The target is a DUF732 domain-containing protein from Mycobacteriaceae.

Target sequence: MRKTLTAIALLCLATPWSANAEPSKEDRVKAAFQDAGIPATEHHPAMLAFAVCLQRKAATHDAVVASLRSGDLKTFTKDQVESVVTISEQIWCPATDLK

Starting minibinder sequence: SQEVMRQVKADIKEFRKKLANPNITPEEEAELLKKYIKKMRGYLNYFDKEVAEVEAAIAEGPSEEEAAEAKKLREDRALVAILLSAMENLYEQV

Computed backbone of the complex, before any changes:
């Protein structure tokens, strides 16, 4: 009985590391887009963030926001596009992508 | 359309891996970009055709399901277009 209780308690306590799944970058960016009210991100959040990072390699933050607002994200509000770019920069983009 | 986006996702995963090589030369980067620009253009052409076909089919008043399908196709196309534009901008700087 004491061995069994110890083993059960040890498994319950010893598995915090295996149950302690820190959210992946993809999970974090998906949640952040959802919290910001970004439409159409539930299927491909990581790819949208990566696309922003690629844009940022070639242009400044403000230039990317302007380009997306006038182009492929023209149906998004100004605040939505700003959030897409900011969230991608903070969560997904390596520092070397930020021109 | 779901199968095509799986292909896009796989191509982007490989592109990310190769682009992340810290020893990549400007010449290697240009060739990598040229390769994936070609792939993204092919995907964009596919989505352009699919969107046009769906838009024509629903022009007479879409059902809720048809409208949702069209919306999803336009969103997938937009993502491919953003990726392509980014690669083209980078290629012009290399």

All structures and effects described here are predictions from a structural model, plausible but not verified by experiment.

The first design makes the mutations I82E and A86I in the binder's third helix. Originally, I82 rests against target A51, L68, D72 and L73 and makes a backbone hydrogen bond to target Q55, while A86 meets target L54 and Q55. With these mutations, the binder is expected to bind far less tightly. It shifts position: E82 forms a salt bridge with target K25 and a hydrogen bond to target W92, and I86 lands on target M47, F50 and W92. Charge in a largely nonpolar site, bulk at position 86, or both may dislodge it.

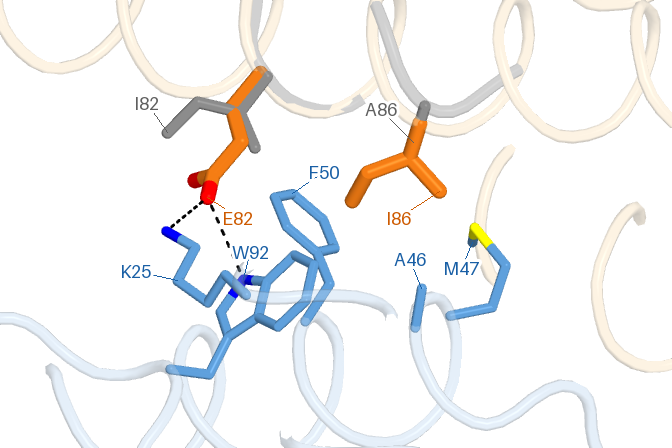
I82E and A86I near target K25, F50 and W92, with the old binder overlaid on the new pose (old side chains gray, new orange, target blue). Each close-up shows one of several predicted models, with close polar atoms joined by dashes; some don't hold up in repeat predictions, and the text doesn't count them.

F15Y and R16V alter the first helix, where F15 contacts target F50 and L54, and R16 contacts target F50 and W92. The variant complex is predicted to be about as tight as that of the parent, still the starting design. Y15 only grazes its partners and V16 retains just target F50, but a new hydrogen bond from binder S85 to target Q55 may compensate.

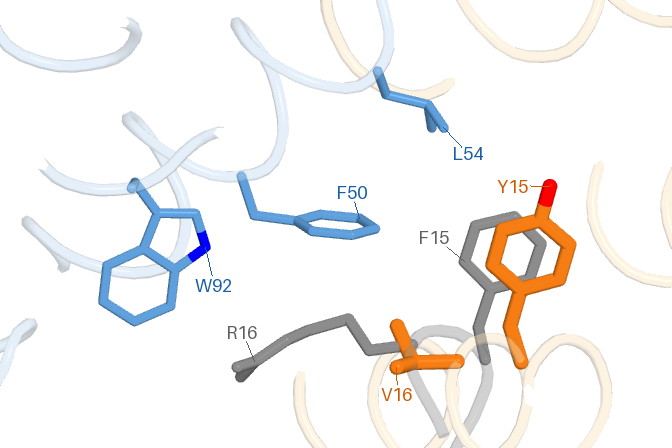
F15Y and R16V beside target F50, L54 and W92.

R16F replaces the same arginine, while R77E changes a residue that skims target D72. Should the binder carry both, its predicted affinity will fall sharply. F16 touches only target F50, and E77 has no stable partner. Binder I82 loses its hydrogen bond and binder M87 leaves target L54, suggesting a less well seated third helix.

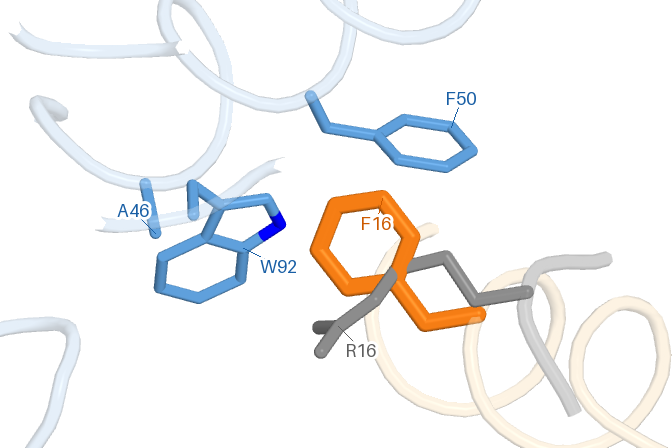
R16F beside target A46, F50 and W92.

K9E changes a lysine lying against target M47, and A78M a third-helix alanine that scarcely reaches target D72. The modelled affinity conferred by the pair exceeds that of the parent, and both mutations are carried forward. M78 reaches target L73 and F76, and binder S85 hydrogen-bonds to target D72, although binder D76 and I82 lose their hydrogen bonds. E9 keeps its contact but approaches the like-charged target E26. Methionine covering a hydrophobic patch is a plausible explanation, though neither mutation is tested alone.

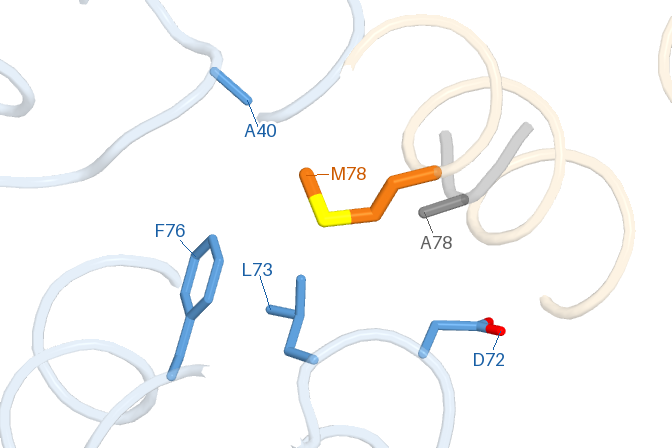
A78M near target D72, L73 and F76.

On this new parent, R16P replaces the arginine against target F50 and W92, and A86I the alanine against target L54 and Q55. The variant is predicted to leave the binder far less able to bind. No reliable bound arrangement emerges, so contacts cannot be assigned. Proline may disrupt the first helix, and isoleucine may crowd the interface.

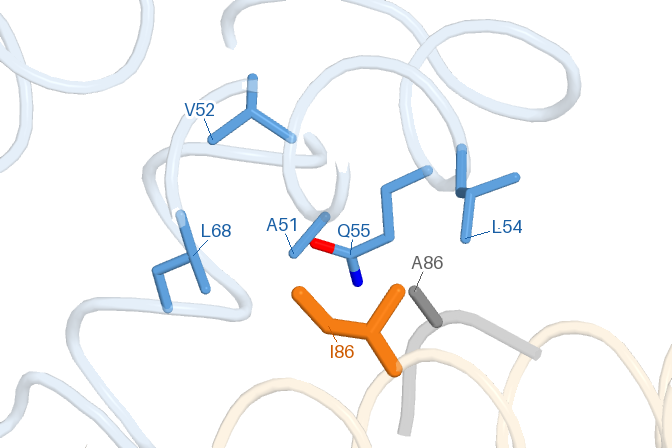
A86I near target A51, L54 and Q55.

M5H alters a first-helix contact with target H44, and R16S the contacts with target F50 and W92. With both, the binder is expected to bind less tightly. H5 finds no lasting partner and S16 keeps only target F50. The lost packing probably outweighs a new hydrogen bond from binder E9 to target H44.

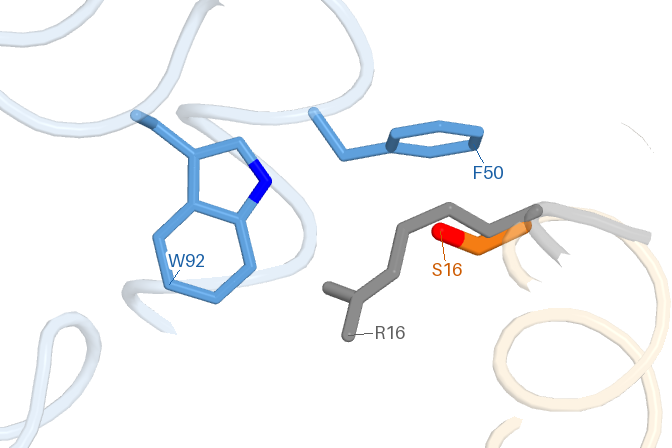
R16S beside target F50 and W92.

E9L removes the charge near target E26 and M47, while S85A removes the hydroxyl bonded to target D72. The resulting complex is modelled as about as tight as the parent's. L9 brushes target H44 and M47, and A85 disengages. Relief of repulsion may offset the lost bond, or neither may matter much.

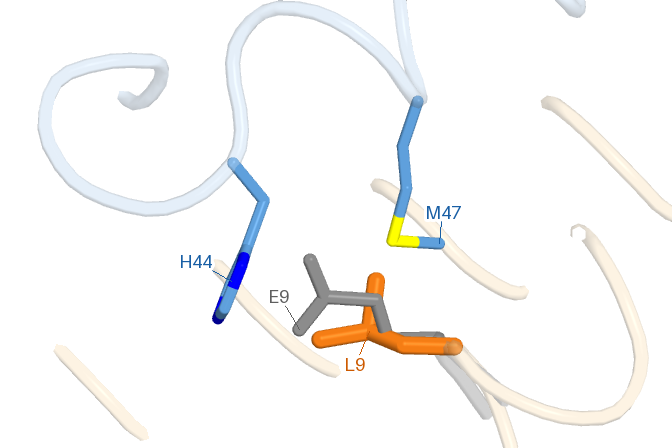
E9L near target H44 and M47.

E9Q neutralizes the same glutamate, and I82W enlarges a residue contacting target A51, D72 and L73. Should the binder carry both, its computed affinity will hold roughly steady. Q9 stays on target M47, while W82 adds target L48, V52, L68 and V84 and a hydrogen bond to target Q55. The site apparently accommodates a large ring, but the contacts do not explain why it brings no gain.

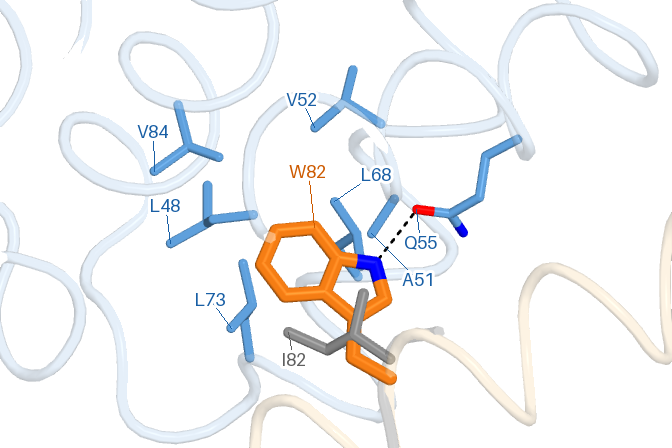
I82W among target L48, V52, Q55, L68 and V84.

R16F is next combined with E75I; the original residues touch target F50 and W92, and target A40, respectively. The predicted affinity conferred by this pair trails that of the parent. F16 retains target F50 and I75 retains target A40. The cost may lie elsewhere, as binder I12 leaves target M47 and binder Q93 loses its hydrogen bond to the backbone of target A58.

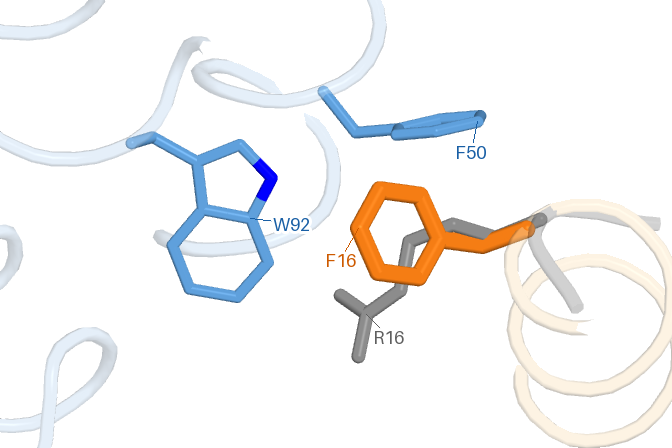
R16F beside target F50 and W92.

I82V shortens the residue against target A51, D72 and L73, and L83Q makes its neighbour, also on target A51, polar. The variant is expected to leave the binder about as able to bind. V82 exchanges target L73 for L48, and Q83 hydrogen-bonds to the backbone of target M47, which may pay for placing an amide in the interface.

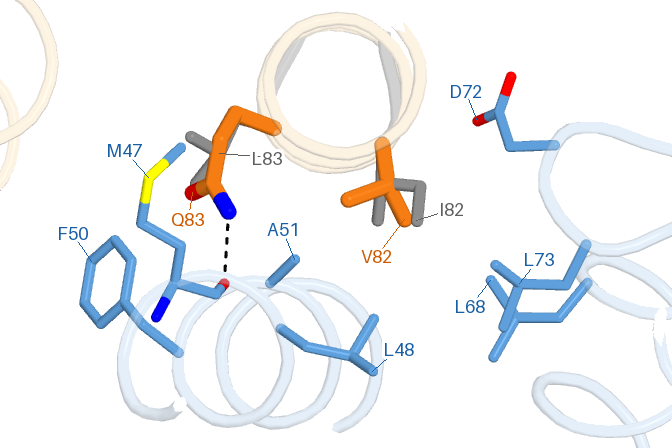
I82V and L83Q near target M47, L48, A51 and D72.

E9W replaces the glutamate on target M47, and L19F a first-helix leucine just within reach of target L54 and K57. With these mutations, the binder is expected to bind less tightly. W9 lies on target A46 and M47, and F19 on target L54 and K57. Binder I12, however, loses target M47, so the rings may disturb existing packing.

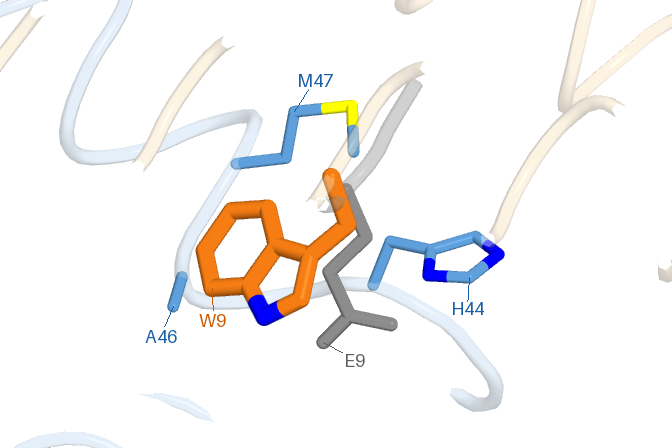
E9W near target H44, A46 and M47.

R16F and L83F replace the arginine on target F50 and W92 and the leucine on target A51. This complex is predicted to be much weaker than the parent's. F83 contacts target M47, F50 and A51, and F16 also meets target F50, which binder F15 loses. The new rings may compete for space around it.

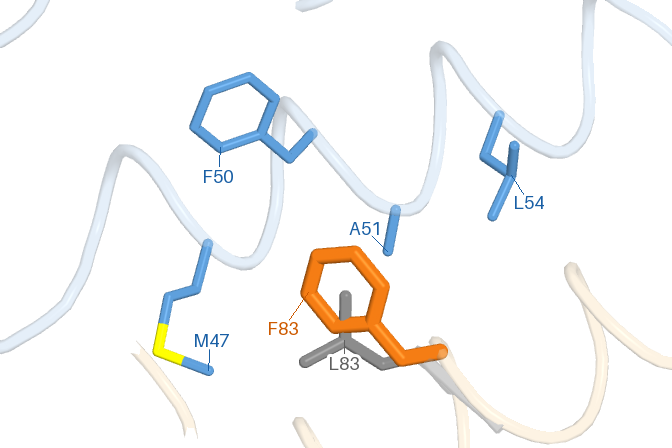
L83F among target M47, F50, A51 and L54.

R16N and L83Y replace those same residues. Should the binder carry this pair, its modelled affinity will remain about level. N16 keeps target F50, while Y83 contacts target M47, F50, A51 and L54 and hydrogen-bonds to the M47 backbone. Binder F15 again loses target F50, so that loss alone cannot explain the preceding result. The added bond or the smaller residue at 16 may make the ring tolerable.

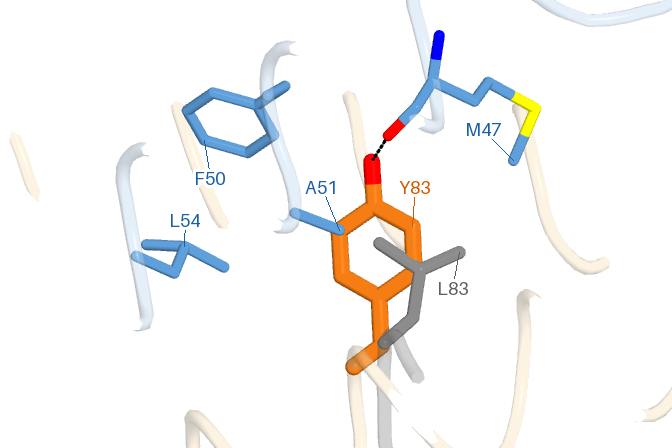
L83Y among target M47, F50, A51 and L54.

I82T shrinks the residue against target A51, D72 and L73, and A86G removes the methyl against target L54 and Q55. The computed affinity conferred by these mutations exceeds that of the parent, and both are retained. T82 keeps target A51 and restores the backbone hydrogen bond to target Q55, while G86 hardly touches the target. Smaller side chains may let the helix settle more favourably, although their contributions cannot be separated.

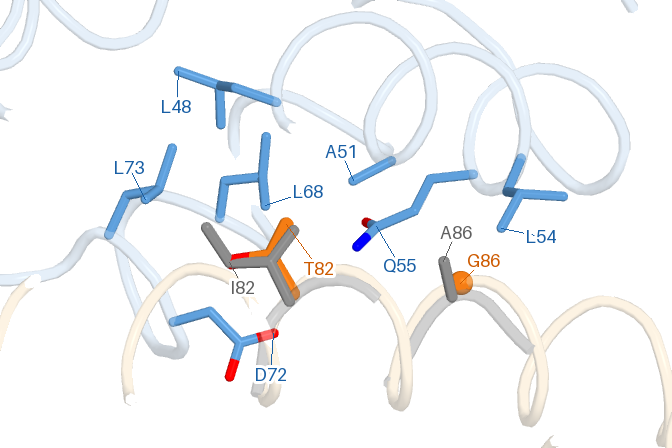
I82T and A86G near target A51, L54 and Q55.

In the updated parent, V54I changes a second-helix residue with no persistent target contact, and M78I the methionine on target L73 and F76. The variant is predicted to leave the binder about equally able to bind. I54 remains unengaged, and I78 only grazes target D72, L73, T75 and F76. Methionine's fuller contact therefore seems dispensable in this background.

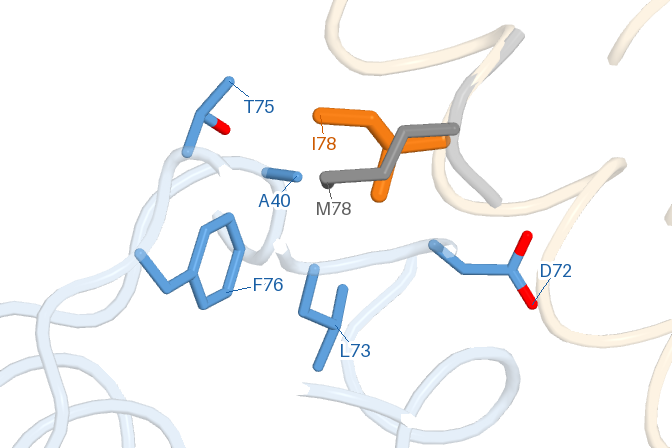
M78I near target D72, L73, T75 and F76.

R16M replaces an arginine now touching only target F50, and N89W a third-helix asparagine skirting target Q55 and A58. With both, the binder is expected to bind about as tightly. M16 preserves its contact, and W89 spreads over target Q55, A58, A59, A63, V64 and S67. Binder V8 loses target M47, which may offset the larger footprint.

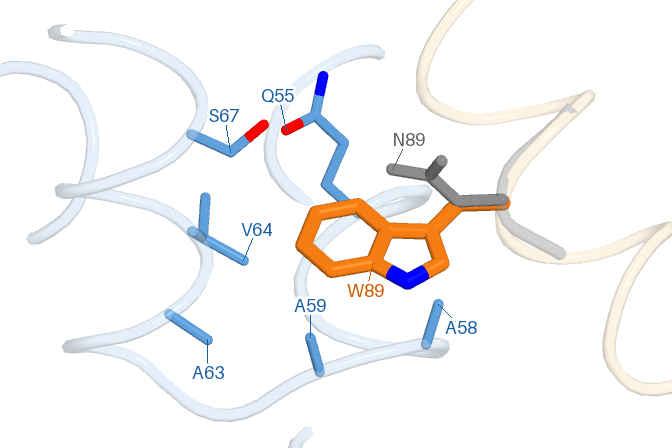
N89W among target Q55, A58, A59, A63, V64 and S67.

E75A trims the residue on target A40, and T82A the one engaging target A51 and Q55. The complex is computed to be roughly as tight as the parent's. A75 still meets target A40, while A82 touches target D72 and keeps the backbone bond to target Q55. Neither original side chain appears essential.

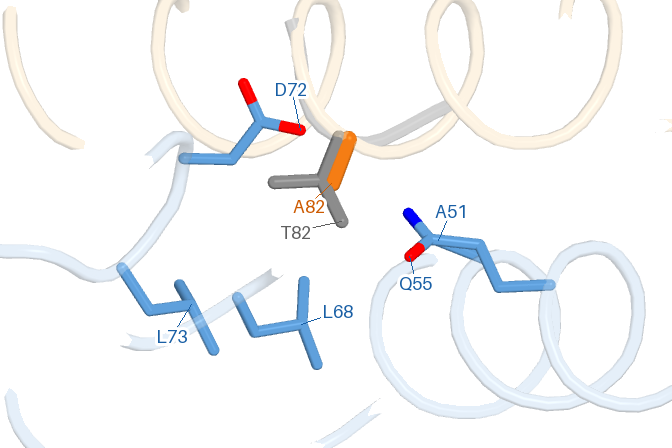
T82A near target A51, Q55 and D72.

L79F replaces a leucine against target H44 and L48, and L83F one against target M47 and A51. Should the binder carry both, its predicted affinity will fall steeply. F79 exchanges target H44 for A40, F83 adds target F50, and binder V8 loses target M47. Adjacent rigid rings probably fit this central surface less well than leucines.

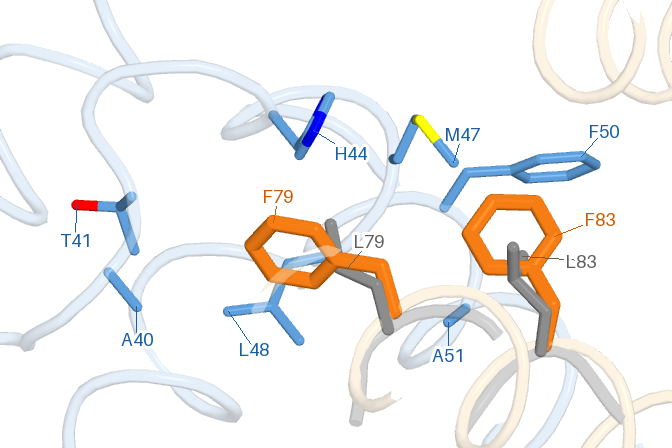
L79F and L83F near target A40, H44, M47, L48 and F50.

The best design overall carries K9E, A78M, I82T and A86G. Its interface is modelled with confidence, and it is predicted to bind more tightly than the starting binder.

Final sequence: SQEVMRQVEADIKEFRKKLANPNITPEEEAELLKKYIKKMRGYLNYFDKEVAEVEAAIAEGPSEEEAAEAKKLREDRMLVATLLSGMENLYEQV

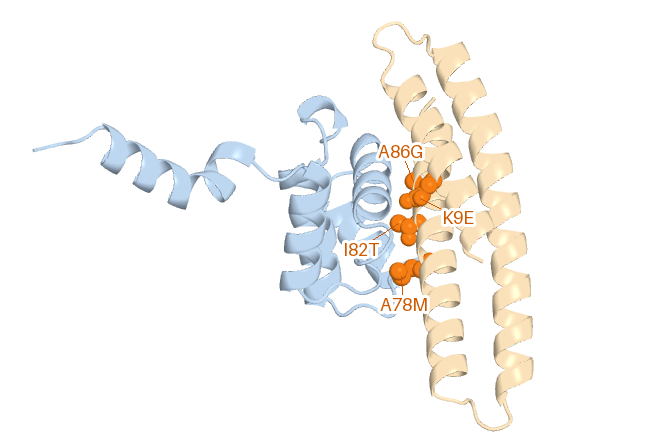
The final complex, with the target pale blue, the binder pale orange and side chains differing from the start as orange spheres.

The predictions favour a largely hydrophobic face built from two binder helices. On the first, M5, V8, I12 and F15 cover target H44, M47, F50 and L54. On the third, leucines at 79 and 83 cover target H44, M47, L48 and A51, and a nonpolar residue at 78 faces target L73 and F76. Hydrogen bonds link binder positions 82, 85 and 93 to target Q55, D72 and the A58 backbone, respectively, though none appears indispensable. Threonine at 82 with glycine at 86 is the preferred pairing, but position 82 accepts uncharged residues of very different sizes. Position 83 also tolerates glutamine or tyrosine, both bonding to the target backbone, and position 16 accepts valine, asparagine or methionine in place of arginine.

The predictions consistently disfavour designs with isoleucine at binder position 86 or phenylalanine at 16 or 83. Single examples also caution against glutamate at 82, proline at 16 and phenylalanine at 79, although all of this evidence comes from paired mutations. Adding aromatic contact area never improves predicted binding here, which suggests that the seating of the helices matters more than the size of their footprint.